User: What chemical problem does a binder face on this Barstar family protein from a Geodermatophilaceae bacterium?

Model: The site combines strands, helices and loops, mixing nonpolar side chains and histidines with charged groups and exposed backbone. A binder has to cover that surface while giving polar groups partners to replace the water they lose. Every structure and binding effect described here, however plausible, is computed rather than measured.

User: The target sequence is: MSAWLGRPGLFHVGAAASVRALALESETSGSAVYLVSSVGSKQELLDTLAEQLHFPLWAARNWDAAADLLADLSWLPPGPVTLLWAEPEVLADADAAAHRMAVEVLTYAARVIRSRVLTVLLVHRGPH

The starting minibinder, 88 residues long and our first reference, is: SNVFDFNSGKLDMDLAKKYYLEAKAQGLESAEELAEYIAEKILEEMGIGNLENEEEKAIAELLYDIVLDFVEYAQAGKLEDFKRYYRQ

Folding the sequences together gives this model.
């Protein structure tokens, strides 16, 4: 059983784990699973978060709005949420500042949300 | 002192590098052997010796996972990438 299961926070998972296997493990434990694929820009990340997590249509696409919405998630079905972000290195290489802000926002949201457990998994590709 | 932050996955990178060099000096070569040595040393620094409860076991598992990644990046000569990707 993986140590991040059921824990609030942002966790780093190495290349040996597949996104599919992590999603199955999370779902089997009772968590709803949402996927952010590899993204190459701040705008693509914010749009993907809004689409995958079903942000309200009026939601502004900026870091402040994303932080508030990620710390809320009250429009989603009840229960634990697991957010998988595949290949975060793509953004880190394309826009280091956006990558840093995304990790900070996600870490903050997972720490402060009160309505549920939010677990964020960064699924790394490895050094090759 | 907080040599490993369980909630963020942050390592004391200087300490991890020190134990990496110690492990290499003892002739350990595989990523798994190196990671096991480094993680065990870091657990000792945290005062966690016996893994007596579920919290300690979870800390040790998360520590080993990130230390293994650290070792793989170190062996590839890419520790600056590790720092950036893992927000160290």
């Amino acid at each position: 059983m993986s140590a991040w299961l059921g824990r609030p926070g942002l966790f780093h998972v190495g290349a040996a784990a597949s996104v599919r296997a992590l999603a199955l493990e999370s779902e089997t434990s009772g968590s709803a699973v949402y996927l952010v694929s590899s993204v190459g820009s701040k705008q693509e990340l914010l749009d993907t978060l809004a689409e995958q997590l079903h942000f309200p249509l009026w939601a502004a696409r900026n870091w402040d709005a994303a932080a508030d919405l990620l710390a809320d998630l009250s429009w989603l079905p009840p229960g634990p949420v697991t957010l998988l972000w595949a290949e975060p290195e793509v953004l880190a290489d394309a826009d280091a500042a956006a990558h840093r802000m995304a990790v900070e926002v996600l870490t903050y949201a997972a720490r402060v949300i009160r309505s549920r457990v939010l677990t964020v998994l960064l699924v790394h590709r490895g050094p090759h | 002192s907080n040599v490993f932050d369980f909630n963020s996955g942050k390592l004391d990178m200087d300490l991890a590098k020190k134990y990496y060099l110690e492990a290499k000096a003892q002739g350990l070569e595989s990523a798994e052997e190196l990671a096991e040595y480094i993680a065990e040393k870091i657990l000792e620094e945290m005062g966690i010796g016996n893994l007596e409860n579920e919290e300690e076991k979870a800390i040790a598992e998360l520590l080993y996972d990130i230390v293994l990644d650290f070792v793989e990046y170190a062996q590839a000569g890419k520790l600056e990438d590790f720092k950036r990707y893992y927000r160290q």

Predict the consequence of changing binder arginine 84 to glutamate.

Model: Probably much weaker engagement. In the binder's fourth helix, Arg84 forms a salt bridge with target Asp93 and a hydrogen bond to the Ala92 backbone. Glutamate pairs with target Arg100 instead, which apparently cannot make up for those losses.

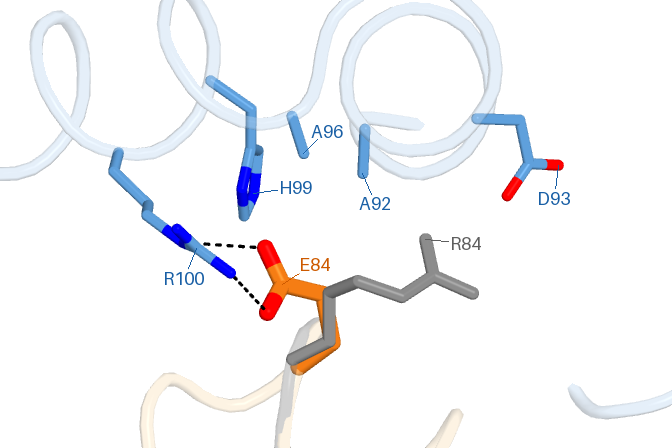
Arginine 84 to glutamate near target Ala92, Asp93 and Arg100, with the old side chain gray, the new one orange and target residues blue. The close-ups each come from a single predicted structure, whose polar contacts are dashed; the text follows the consensus of the predictions, so the two can differ.

User: Does tyrosine 86 to aspartate make a better or a worse binder?

Model: A far worse one, by prediction. This loop tyrosine rests against target His12 and His124; with aspartate, no reliable binding arrangement emerges. A small, charged group is probably a poor substitute for the ring.

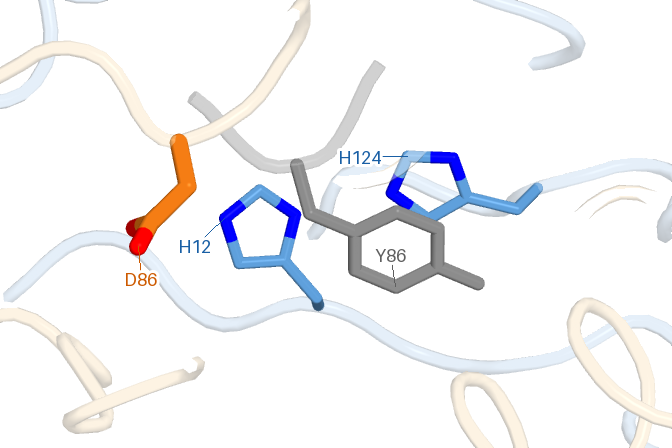
Tyrosine 86 to aspartate, laid onto the reference's pose, with target His12 and His124.

User: Where does lysine 78 to glutamine land relative to the reference?

Model: Below it, computationally. In the fourth helix, lysine lies against target Pro127 and hydrogen-bonds to its backbone. Glutamine bonds to the target's His128 backbone instead, while binder Arg87 gains a salt bridge with target Glu104. The original hold on Pro127 seems more valuable.

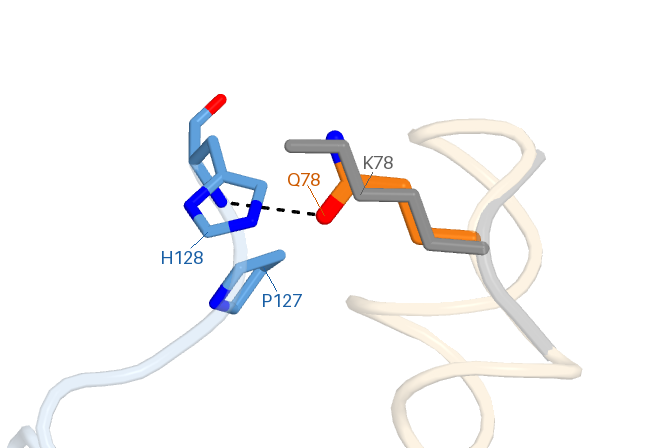
Lysine 78 to glutamine, with target Pro127 and His128.

User: Does binding survive alanine 76 to glutamate intact?

Model: No, it is expected to weaken. Alanine, in the third helix, only grazes target Pro127 and His128. Glutamate presses against both, but may pay for shedding water without gaining a salt bridge.

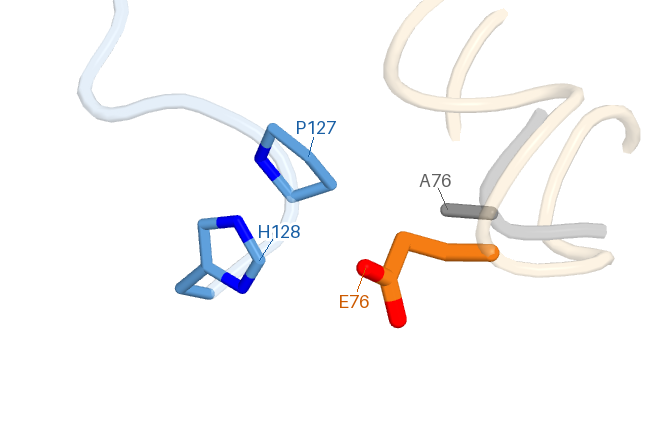
Alanine 76 to glutamate, with target Pro127 and His128.

User: Does arginine 84 to tyrosine reduce affinity?

Model: Yes, predicted affinity falls sharply, and the complex has no dependable pose. Like glutamate, tyrosine cannot supply a positive partner for target Asp93, which may explain both results.

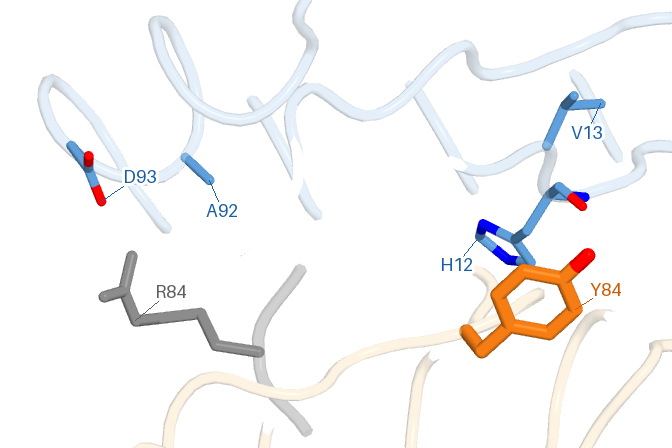
Arginine 84 to tyrosine, laid onto the reference's pose, with target His12, Val13, Ala92 and Asp93.

User: Evaluate aspartate 69 to phenylalanine together with tyrosine 86 to phenylalanine.

Model: Predicted affinity increases, and the reference now carries both. Asp69, in the third helix, scarcely reaches target Gly14, whereas Phe69 covers the target's strand residues His12, Val13, Gly14 and His124. Phe86 keeps tyrosine's contacts with both histidines. Broader nonpolar coverage is a plausible cause, though neither replacement is tested alone.

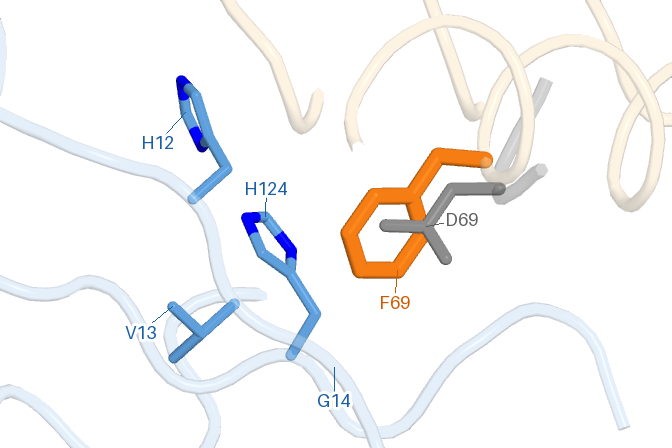
Aspartate 69 to phenylalanine, with target His12, Val13, Gly14 and His124.

User: What is the consequence of arginine 87 to proline?

Model: Probably stronger engagement, so this candidate becomes the reference. Both loop residues touch target His99, Arg100 and Val103, but proline removes a likely repulsion from Arg100. Elsewhere, binder Asn7 gains a backbone-to-backbone hydrogen bond with target Leu10, and binder Leu62 reaches target Trp4. Binder Arg84 trades its hydrogen bond to target Ala92 for packing.

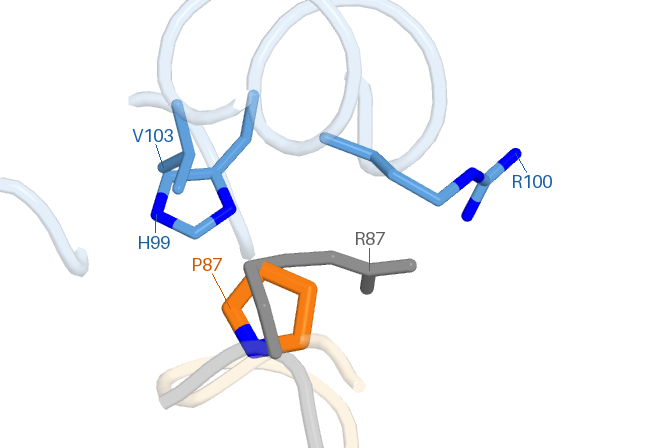
Arginine 87 to proline, with target His99, Arg100 and Val103.

User: Is the binder better or worse with glutamate 61 to leucine?

Model: Much worse, according to the prediction. Both side chains sit against target Ala3 from the third helix, so local contacts do not explain it. Elsewhere, the binder loses Asn7's backbone bond and its contacts with target Trp4 and Ala96, suggesting a wider shift.

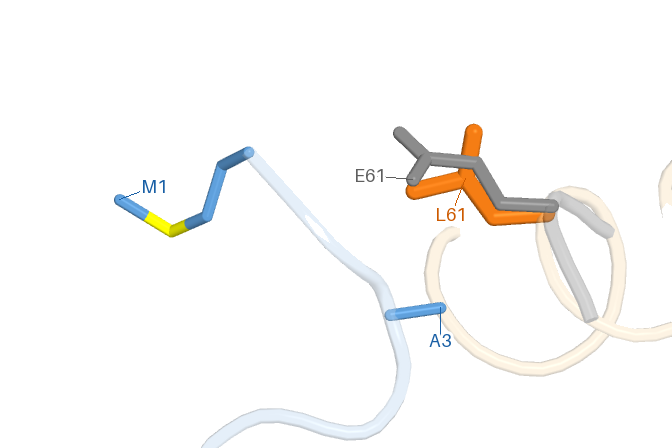
Glutamate 61 to leucine, with target Met1 and Ala3.

User: Where does glycine 9 to threonine fall against the reference?

Model: Below it, as modelled. This loop glycine brushes target Leu10 and His12, and threonine adds a hydrogen bond to the Leu10 backbone. The contacts leave the decline unexplained; perhaps the loop needs glycine's freedom to bend.

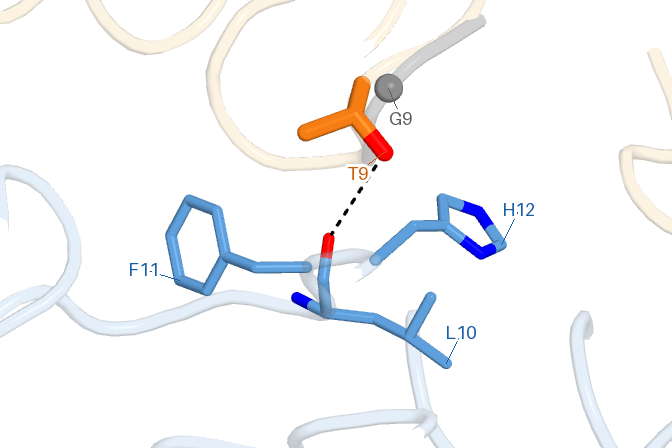
Glycine 9 to threonine, with target Leu10, Phe11 and His12.

User: Does binding stay intact with glutamate 55 to arginine?

Model: No, predicted binding weakens. Glu55, in the third helix, forms a salt bridge with target Arg7. Arginine finds no lasting contact, plausibly because like charges repel. The binder gains packing on target Ala15, but Phe69 leaves target His12 and Asn7's backbone bond disappears.

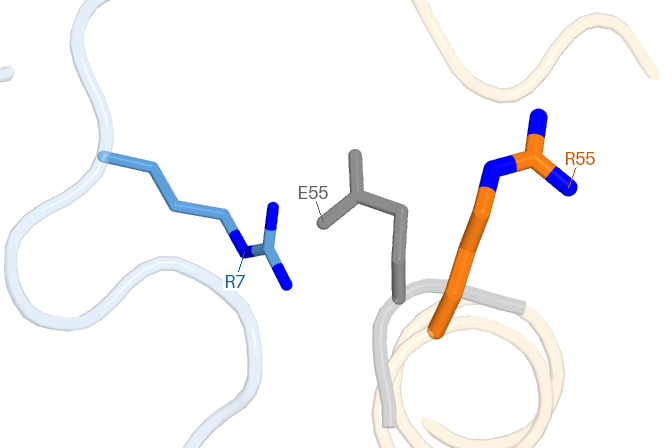
Glutamate 55 to arginine, with target Arg7.

User: Is affinity reduced by glutamate 61 to tyrosine combined with phenylalanine 86 to tyrosine?

Model: Yes, greatly, in the computed complex. Tyr61 only skims target Met1 and Ala3, giving up glutamate's packing. Tyr86 keeps both target histidines and adds a hydrogen bond to His124, while binder Asn7 loses its backbone bond. The leucine result casts suspicion on position 61, but this pair cannot separate the effects.

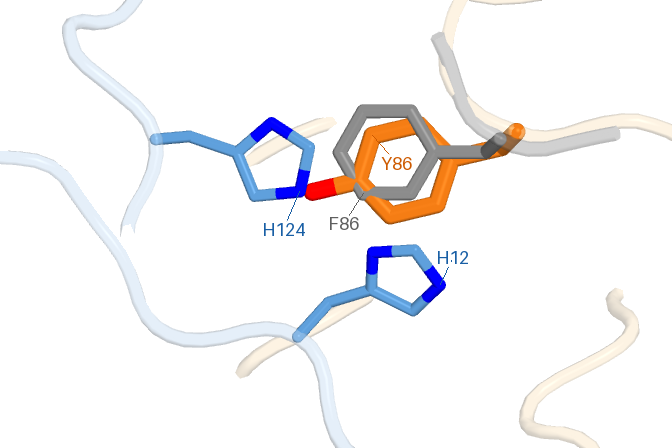
Phenylalanine 86 to tyrosine, with target His12 and His124.

User: Evaluate the effect of glutamate 61 to arginine.

Model: Predicted affinity decreases steeply. Arginine hardly reaches target Ala3, and the binder's contacts with target Trp4 and Ala96 go. With nonpolar, aromatic and positive replacements all faring badly, the negative charge may matter, although no salt bridge to the target accounts for it.

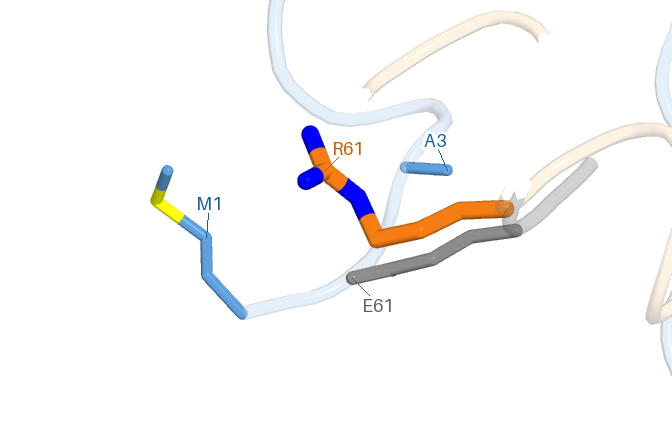
Glutamate 61 to arginine, with target Met1 and Ala3.

User: Predict what leucine 62 to phenylalanine does to engagement.

Model: It probably weakens it. From the third helix, leucine nestles against target Ala3, Trp4 and Phe11. Phenylalanine retains only Phe11, and binder Asn7's backbone bond is lost. A flat, bulkier ring seems to fit less well than branched leucine.

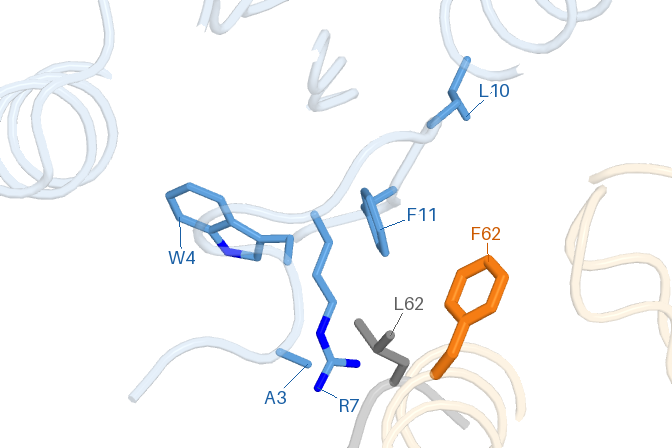
Leucine 62 to phenylalanine, with target Ala3, Trp4 and Phe11.

User: Does serine 8 to methionine give a better or a worse binder?

Model: The prediction is a worse binder. This loop serine lightly touches target Leu10, His12 and Thr107; methionine merely grazes Leu10 and His12. Binder Asn7 loses its backbone bond and binder Ile66 leaves target His12, so the longer side chain may displace the loop.

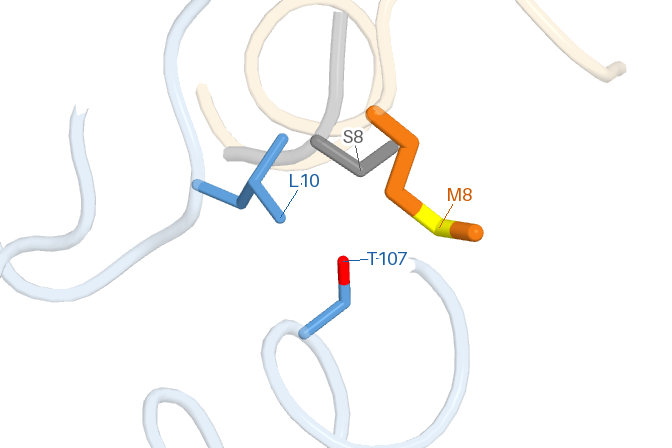
Serine 8 to methionine, with target Leu10 and Thr107.

User: Where does asparagine 7 to histidine plus phenylalanine 86 to leucine land?

Model: Far below the reference in predicted binding. Binder His7 lacks the loop's backbone bond to target Leu10, making only glancing contact there and at Arg111. Leu86 still meets target His12 and His124, though without a ring. Either replacement, or both, could be responsible.

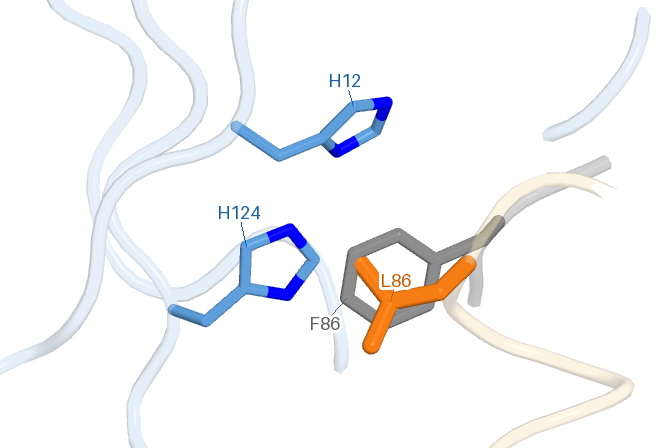
Phenylalanine 86 to leucine, with target His12 and His124.

User: Does binding come through arginine 84 to serine intact?

Model: No, modelled binding weakens. Arginine lies along target Ala92 and Ala96 and pairs with Asp93, whereas short serine just brushes Ala92 and His99. Binder Pro87 also loses its packing. Every replacement here sacrifices the salt bridge, supporting its importance.

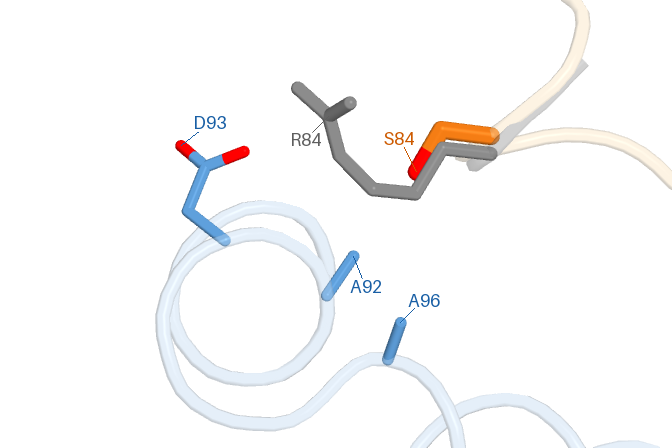
Arginine 84 to serine, with target Ala92, Asp93 and Ala96.

User: Does phenylalanine 6 to proline reduce affinity?

Model: No, it is predicted to raise it, and proline is carried forward. Either loop residue makes only faint contact with target Arg7 and Phe11. However, binder Asn7 now hydrogen-bonds to target Arg7, and binder Leu62 rests against it too. Proline may help indirectly by stiffening the loop.

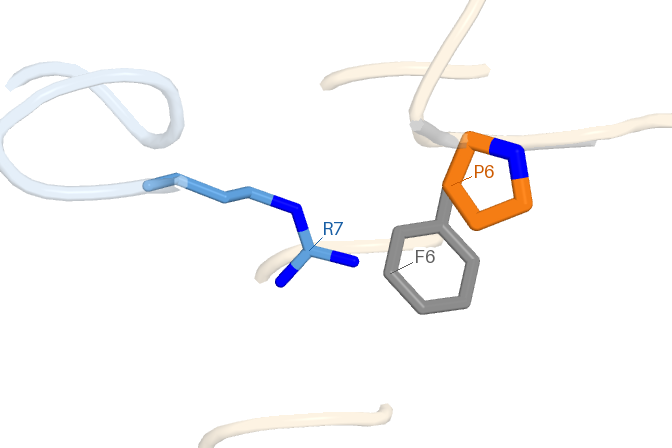
Phenylalanine 6 to proline, with target Arg7.

User: Which candidate is best overall, and what does this target want?

Model: That last one, predicted to bind far better than the start, with a confidently modelled interface. It combines phenylalanine 6 to proline, aspartate 69 to phenylalanine, tyrosine 86 to phenylalanine and arginine 87 to proline.

Its sequence is: SNVFDPNSGKLDMDLAKKYYLEAKAQGLESAEELAEYIAEKILEEMGIGNLENEEEKAIAELLYDIVLFFVEYAQAGKLEDFKRYFPQ

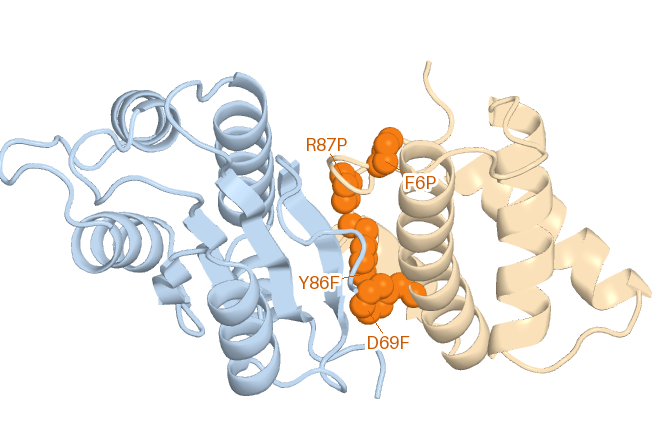
The final complex, with the target pale blue, the binder pale orange and side chains that differ from the start as orange spheres.

The predictions favor nonpolar cover over target His12 and His124, supplied by binder Phe69 and Phe86, with Ile66 also against His12. They favor matched charges around it: binder Arg84 for target Asp93, and binder Glu55 for target Arg7. Binder Tyr85 also hydrogen-bonds to Asp93, while binder Tyr73 and Lys78 hold the target's Pro127 loop.

Near target Ala3, the preferred binder residues are glutamate at 61 and leucine at 62. The binder's early loop does best with proline at 6, small residues at 8 and 9, and Asn7 bonded to the target's Leu10 backbone. At binder position 87, proline is favored over a positive charge near target Arg100.

The predictions argue against breaking either salt bridge, replacing Glu61, placing acids at binder positions 76 or 86, or adding bulk at 8, 9 or 62. An extra contact or hydrogen bond does not by itself mean better predicted binding.